# Designing a minibinder for KaiB

The target is the bacterial circadian clock protein KaiB.

Target sequence: MNHDFVRLRLYVAGDSPNSQQARKNLQAFCEKHLVGCHVLEIVDVLLSLEQALEDGILMTPALVILSASPLRTVIGTLSDPQVVLNALQLAGIER

Starting binder: NEFEELKEAFEELEEEMDEFLEDEDDEEEEEELAELFALAKDVKQEFEFLQDIMEGDEERVRDKGIIVEDPDEVFDNIKEFIEVLKRFLRKLQ

Here is the predicted structure of the unmutated complex.
């Protein structure tokens, strides 16, 4: 019973090393922990600066858990999946 | 220190943004850019918050809904975003 859908947005800065690592780590995280239960959007701040600023993004890479209320943002390359799991748990999103 | 150098670099960007707005002839474009640049300038007001992140004040960071995976890398993450702003301004010029 994995009915909790998680909406995630990852803000990246083009092909920077940190952005490449964050994309890789988040993909692996979703495949391991959120199979069939997520929507992932990638926003490149080099292409969509206005959106990033309106969303309050001051650092990249940044993962926003859109399903959280209030919103939760994880700053970093997402190399430790426990950090992301904890953020989901704090947002009230289980599994 | 590196944090102060970053603040100074951002202040130089603020001056460039102001100069660009003064030179923009299209009133509709000028208004849209002014709103965008005002949002970007809010980063300056957040420098005390960013300093708290680097000093490890987890309670204040969590109150804003921000989780920092590695506080030692925060400077690099901010520096990367400031480079995004610099690229944006150069593209406009």
């Amino acid at each position: 019973m994995n009915h909790d859908f998680v909406r995630l947005r990852l803000y990246v800065a083009g092909d920077s090393p940190n952005s490449q690592q964050a994309r890789k780590n988040l993909q692996a995280f979703c495949e391991k922990h959120l199979v069939g239960c997520h929507v992932l959007e990638i926003v490149d701040v080099l292409l969509s600066l206005e959106q990033a600023l309106e969303d309050g993004i001051l650092m990249t890479p940044a993962l926003v858990i859109l399903s959280a209320s209030p919103l939760r943002t994880v700053i970093g390359t997402l190399s430790d999946p426990q950090v992301v799991l904890n953020a989901l748990q704090l947002a009230g999103i289980e599994r | 220190n590196e944090f102060e150098e970053l603040k100074e670099a951002f202040e130089e960007l603020e001056e460039e943004m102001d100069e660009f707005l003064e030179d923009e002839d299209d009133e509709e474009e000028e208004e849209e850019l002014a709103e965008l640049f005002a949002l970007a300038k809010d980063v300056k007001q957040e420098f005390e918050f960013l300093q708290d992140i680097m000093e490890g004040d987890e309670e204040r960071v969590r109150d804003k809904g921000i989780i920092v995976e590695d506080p030692d890398e925060v400077f690099d993450n901010i520096k990367e975003f400031i480079e995004v702003l610099k690229r944006f301004l150069r593209k406009l010029q």

Nothing here is measured in a lab: every structure and every effect comes from a computer prediction.

## Helices and loop against KaiB

What follows from changing the binder's leucine 39 to phenylalanine and arginine 62 to glutamate? Leu39 rests on KaiB's Leu53, while Arg62 has no steady partner. The modelled interaction gets weaker. Phe39 also reaches target Leu58, but binder Leu36 loses its contacts, perhaps displaced by the ring.

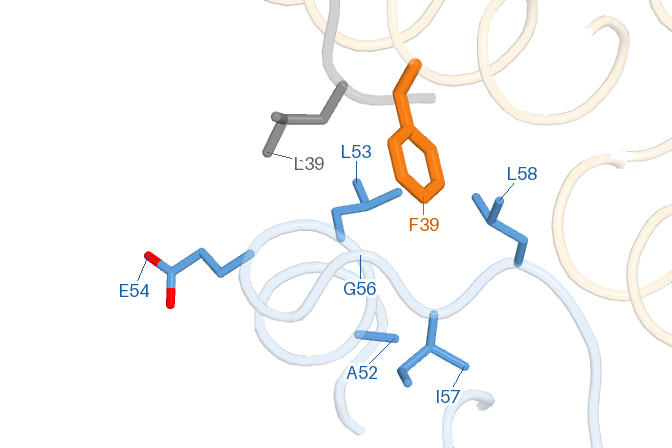
Leucine 39 to phenylalanine near KaiB's Leu53 and Leu58, with the old side chain gray, the new one orange and target residues blue. Each close-up shows one of several predicted models, with close polar atoms joined by dashes; only those that persist from model to model count as bonds in the text.

What about asparagine 77 to phenylalanine with phenylalanine 81 to threonine? Asn77 hydrogen-bonds to the backbone of KaiB's Thr60, and Phe81 lies among target Val45, Leu49, Leu53, Ile57 and Leu58. Binding is predicted to weaken sharply, with no reliable placement of the binder. Losing either the polar link or the ring could be responsible.

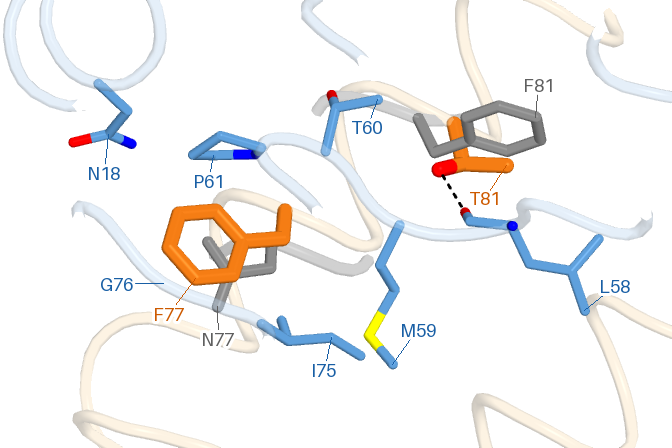
Asparagine 77 to phenylalanine and phenylalanine 81 to threonine, near KaiB's Leu58, Met59 and Thr60.

Does the binder's loop tolerate isoleucine 66 to valine and valine 68 to alanine? Both original residues graze KaiB's Ile75, and Ile66 also brushes Thr73. The design is far less likely to bind, by the model, and its position becomes uncertain. Such light contacts hardly explain this, though both residues flank Ile67, whose backbone pairs with the target's strand.

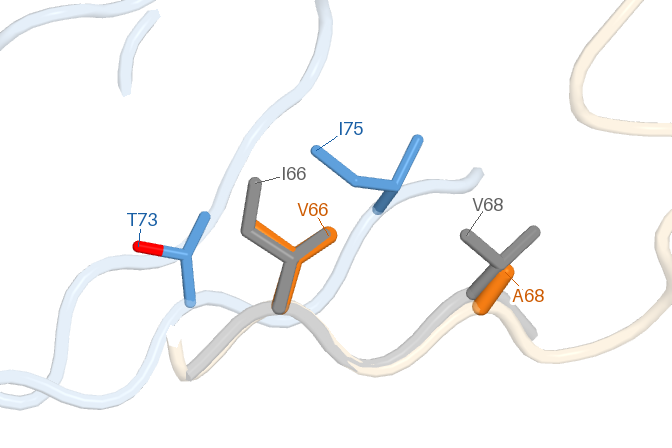
Isoleucine 66 to valine and valine 68 to alanine, beside KaiB's Thr73 and Ile75.

How does alanine 40 to leucine fare with glutamate 69 to methionine? Ala40 skims KaiB's Leu53, and Glu69 hydrogen-bonds to the target backbone from Thr77 to Asp80. The pair is computed to be unfavorable. Leu40 settles against Leu53, but Met69 loses those loop bonds, probably the greater cost.

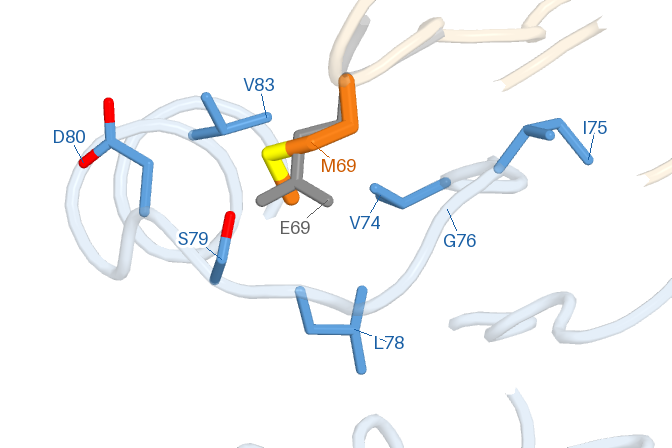
Glutamate 69 to methionine, near KaiB's Leu78, Asp80 and Val83.

What does arginine 87 to threonine do alone? Arg87 leans on KaiB's Leu46. The change is predicted to weaken binding. Thr87 keeps no steady contact, suggesting that it is too short.

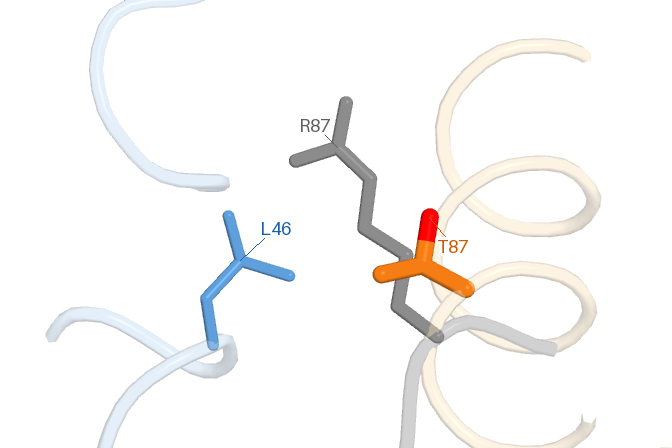
Arginine 87 to threonine, beside KaiB's Leu46.

## Helix 4 and the hydrophobic patch

What if isoleucine 78 to leucine accompanies phenylalanine 81 to threonine? Ile78 touches KaiB's Met59, next to the patch Phe81 covers. The modelled interaction gets much weaker, and no dependable pose emerges. Thr81 is the likelier cause, being the more drastic substitution, but it is not isolated.

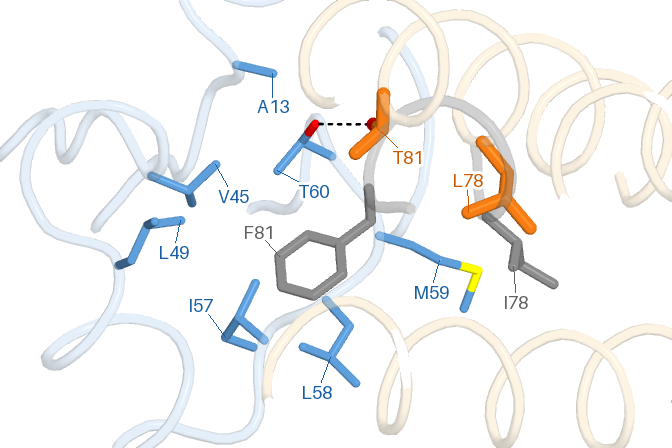
Isoleucine 78 to leucine and phenylalanine 81 to threonine, near KaiB's Leu49, Leu58 and Met59.

How about phenylalanine 81 to tryptophan with valine 84 to alanine? Phe81 fills that patch, and Val84 meets KaiB's Val45 and Leu46. This design is less likely to bind, by the model. Trp81 adds contacts and hydrogen bonds, yet Ala84 loses Val45 and binder Asn77 loses its bond to target Thr60. The larger ring may disturb its neighbors.

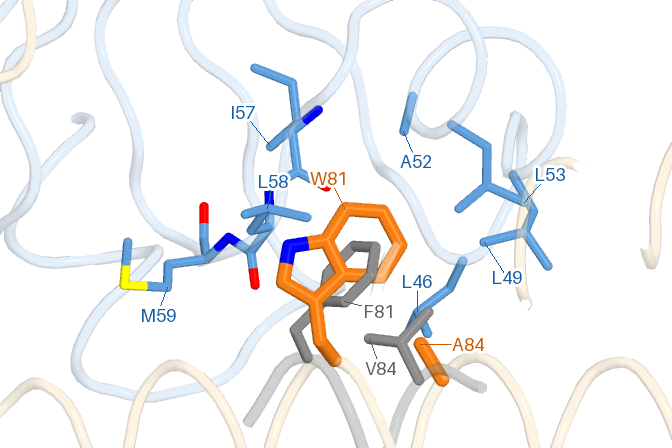
Phenylalanine 81 to tryptophan and valine 84 to alanine, near KaiB's Leu46, Ile57 and Leu58.

And if valine 84 to alanine comes with aspartate 42 to asparagine? Val84 contacts KaiB's Val45 and Leu46, whereas Asp42 has no lasting partner. The pair is predicted to strengthen binding greatly and becomes the baseline. Asn42 brushes target Leu53 and Leu58, and Ala84 makes only faint contacts. Removing a charge beside hydrophobic residues may help, as may reduced bulk at 84, but neither change is tested alone.

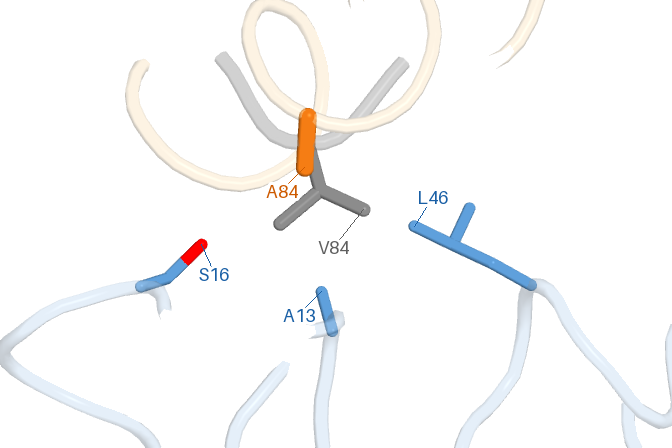
Valine 84 to alanine near KaiB's Ala13, Ser16 and Leu46, with the old binder laid onto the new pose.

## Helix 2 and the strand pairing

What comes of leucine 39 to isoleucine with phenylalanine 49 to aspartate? In this baseline, Leu39 touches KaiB's Leu53 and Phe49 touches its Leu58. The modelled interaction weakens. Ile39 adds target Leu49, but Asp49 loses contact, plausibly because a carboxylate suits a leucine surface poorly.

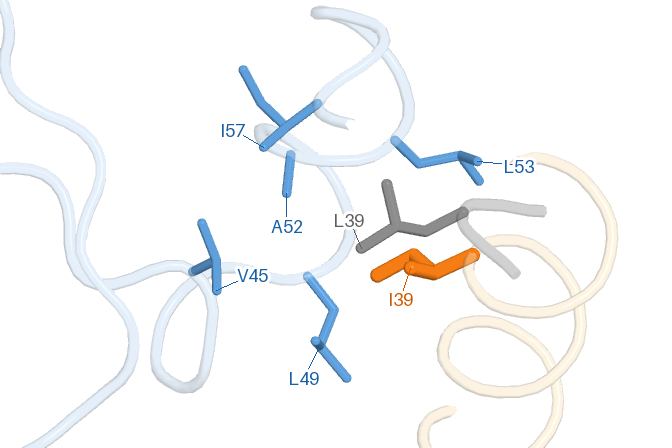
Leucine 39 to isoleucine, near KaiB's Leu49 and Leu53.

What happens with glutamate 69 to leucine alone? Glu69 bonds to the backbone of KaiB's Ile75 and Thr77 through Asp80. The change is computed to be unfavorable. The binder shifts, and Leu69 merely rests on Ile75. Like methionine, leucine cannot accept those loop hydrogen bonds, which probably hold the binder in register.

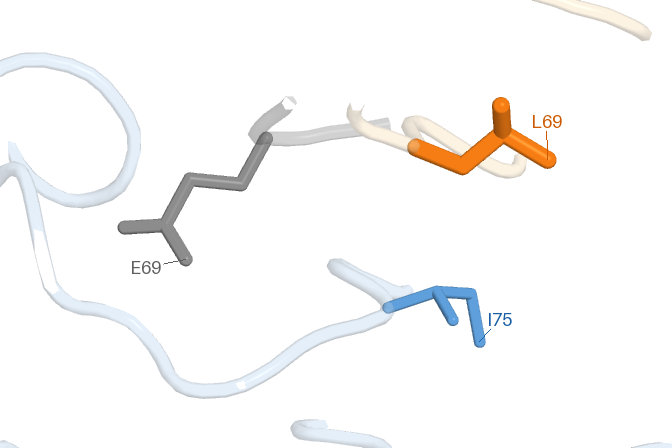
Glutamate 69 to leucine beside KaiB's Ile75, with the old binder laid onto the new pose.

How do leucine 50 to tyrosine and isoleucine 66 to threonine fare? Leu50 sits against KaiB's Leu58, and Ile66 against its Ile75. Predicted binding weakens greatly. Tyr50 meets target Met59 instead, Thr66 makes only glancing contact, and binder Val43, Phe49 and Phe81 all leave Leu58. That loss of hydrophobic cover may be the cause.

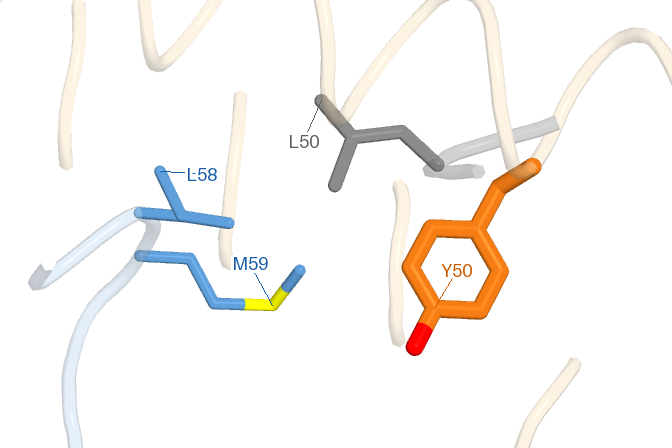
Leucine 50 to tyrosine, near KaiB's Leu58 and Met59.

What is the effect of leucine 36 to alanine? Leu36 only grazes KaiB's Leu49 in this baseline. By the model, the design is much less likely to bind. Ala36 grazes the same residue, so contacts do not explain the result; the leucine might support the binder's own fold.

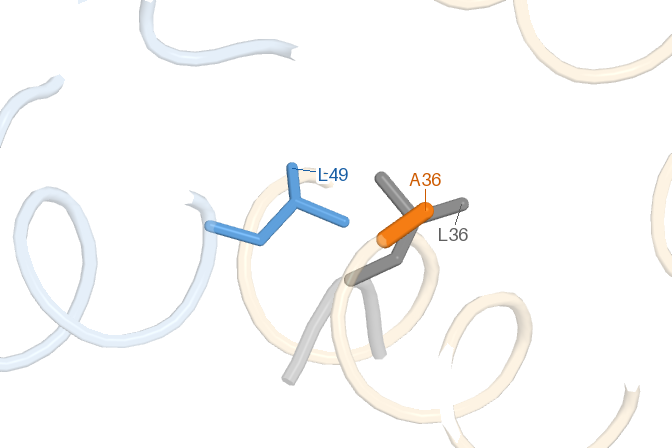
Leucine 36 to alanine, beside KaiB's Leu49.

## Around the rim

What about arginine 87 to leucine? Arg87 now just brushes KaiB's Ser16. Predicted binding is essentially unchanged, and the baseline stays. Leu87 reaches target Leu46, as threonine did not, suggesting that reach matters more than charge here.

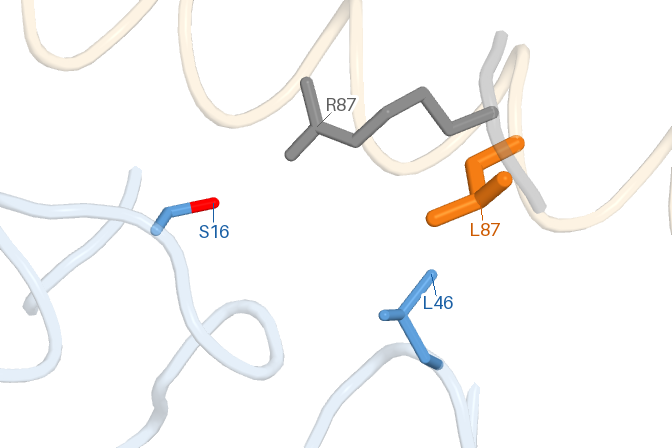
Arginine 87 to leucine, near KaiB's Ser16 and Leu46.

How does glutamate 46 to lysine play out? Glu46 lies against KaiB's Leu58. The reversal is predicted to weaken binding. Lys46 keeps that contact, leaving the reason unclear.

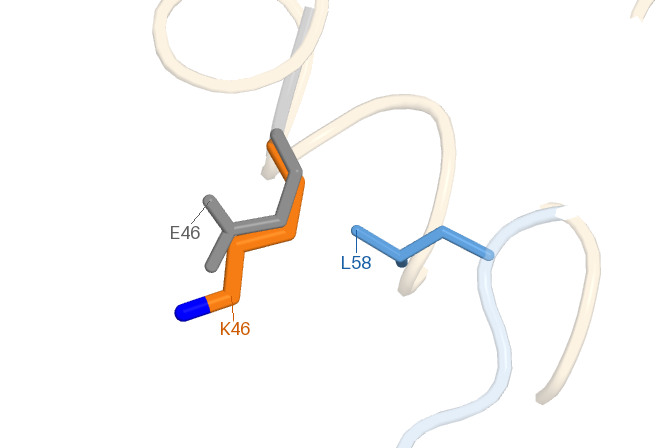
Glutamate 46 to lysine, beside KaiB's Leu58.

What follows from glycine 65 to leucine with isoleucine 66 to phenylalanine? Gly65 pairs backbones with KaiB's Thr73, and Ile66 touches its Ile75. The modelled interaction stays about level, so neither change is kept. The backbone bond survives, Leu65 reaches target Pro70, and Phe66 covers Thr73 and Ile75. This edge apparently accepts bulk without rewarding it.

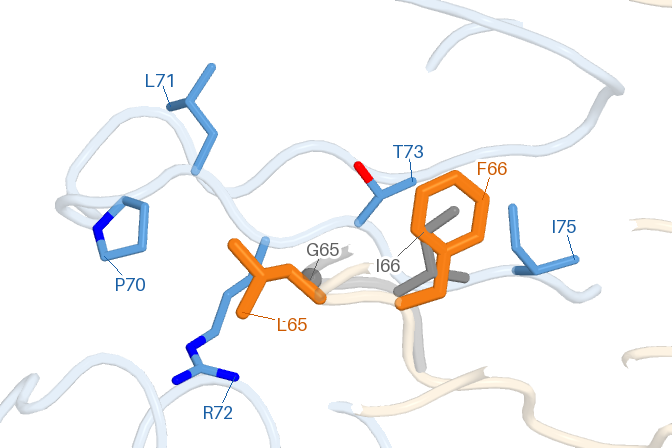
Glycine 65 to leucine and isoleucine 66 to phenylalanine, near KaiB's Pro70, Thr73 and Ile75.

What does lysine 64 to arginine do? Lys64, in the binder's helix 3, has no steady contact with KaiB. The change is computed to be favorable and joins the baseline. Arg64 has no target partner either, so any effect is probably indirect: binder Leu36 regains target Glu50 and Leu53, and binder Glu35 leaves the like-charged Glu50.

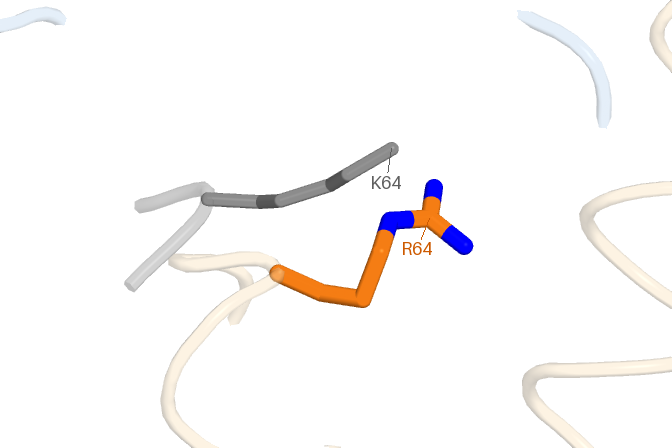
Lysine 64 to arginine, with no target residue close enough to draw.

What results from glutamate 35 to leucine with phenylalanine 81 to threonine? Glu35 now has no stable partner, while Phe81 touches KaiB's Leu49, Leu53 and Ile57 through Met59. The modelled interaction becomes far weaker. Leu35 gains target Leu49, Glu50 and Leu53, and Thr81 hydrogen-bonds to Thr60, but these seemingly cannot replace the ring's packing.

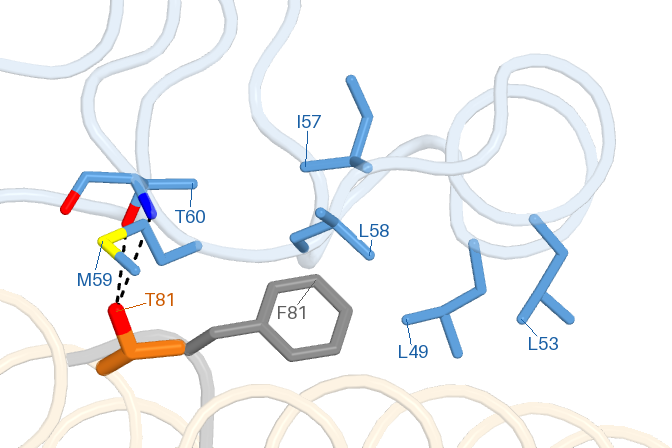
Phenylalanine 81 to threonine, near KaiB's Leu53, Leu58 and Thr60.

## What KaiB wants from a binder

The best design carries aspartate 42 to asparagine, lysine 64 to arginine and valine 84 to alanine. It has a confidently modelled interface and is predicted to bind much more strongly than the start.

Final binder: NEFEELKEAFEELEEEMDEFLEDEDDEEEEEELAELFALAKNVKQEFEFLQDIMEGDEERVRDRGIIVEDPDEVFDNIKEFIEALKRFLRKLQ

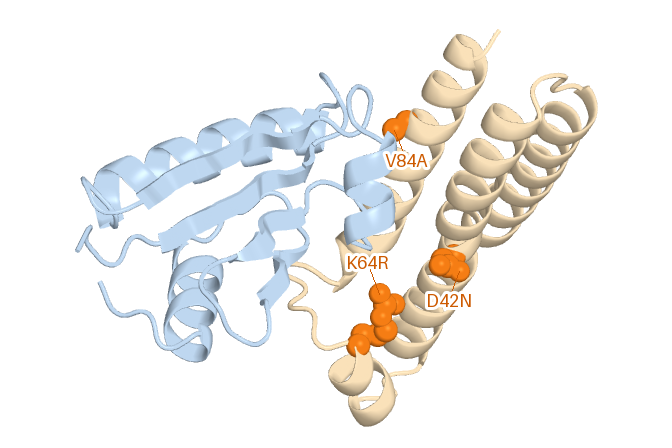
The final complex, with KaiB pale blue, the binder pale orange and side chains that differ from the start as orange spheres.

The predictions favor a binder that covers KaiB's hydrophobic patch around Leu49, Leu53, Leu58 and Met59, with Phe81 at its center and Leu36, Leu39, Val43 and Phe49 alongside. They also favor pairing the backbone of binder Ile67 with target Thr73 and Ile75, anchored by Glu69 bonding to the target's Thr77 to Asp80 loop. Binder Asn77 and Glu80 supply hydrogen bonds to target Thr60.

Elsewhere on the binder, the model prefers neutral Asn42 together with small Ala84, arginine at 64, and a side chain at 87 long enough to reach target Leu46. It disfavors hydrophobic replacements for Glu69, alanine at 36 and lysine at 46. Every design with threonine at 81, or a smaller residue at 66, is predicted to bind far more weakly, though those changes always come with another.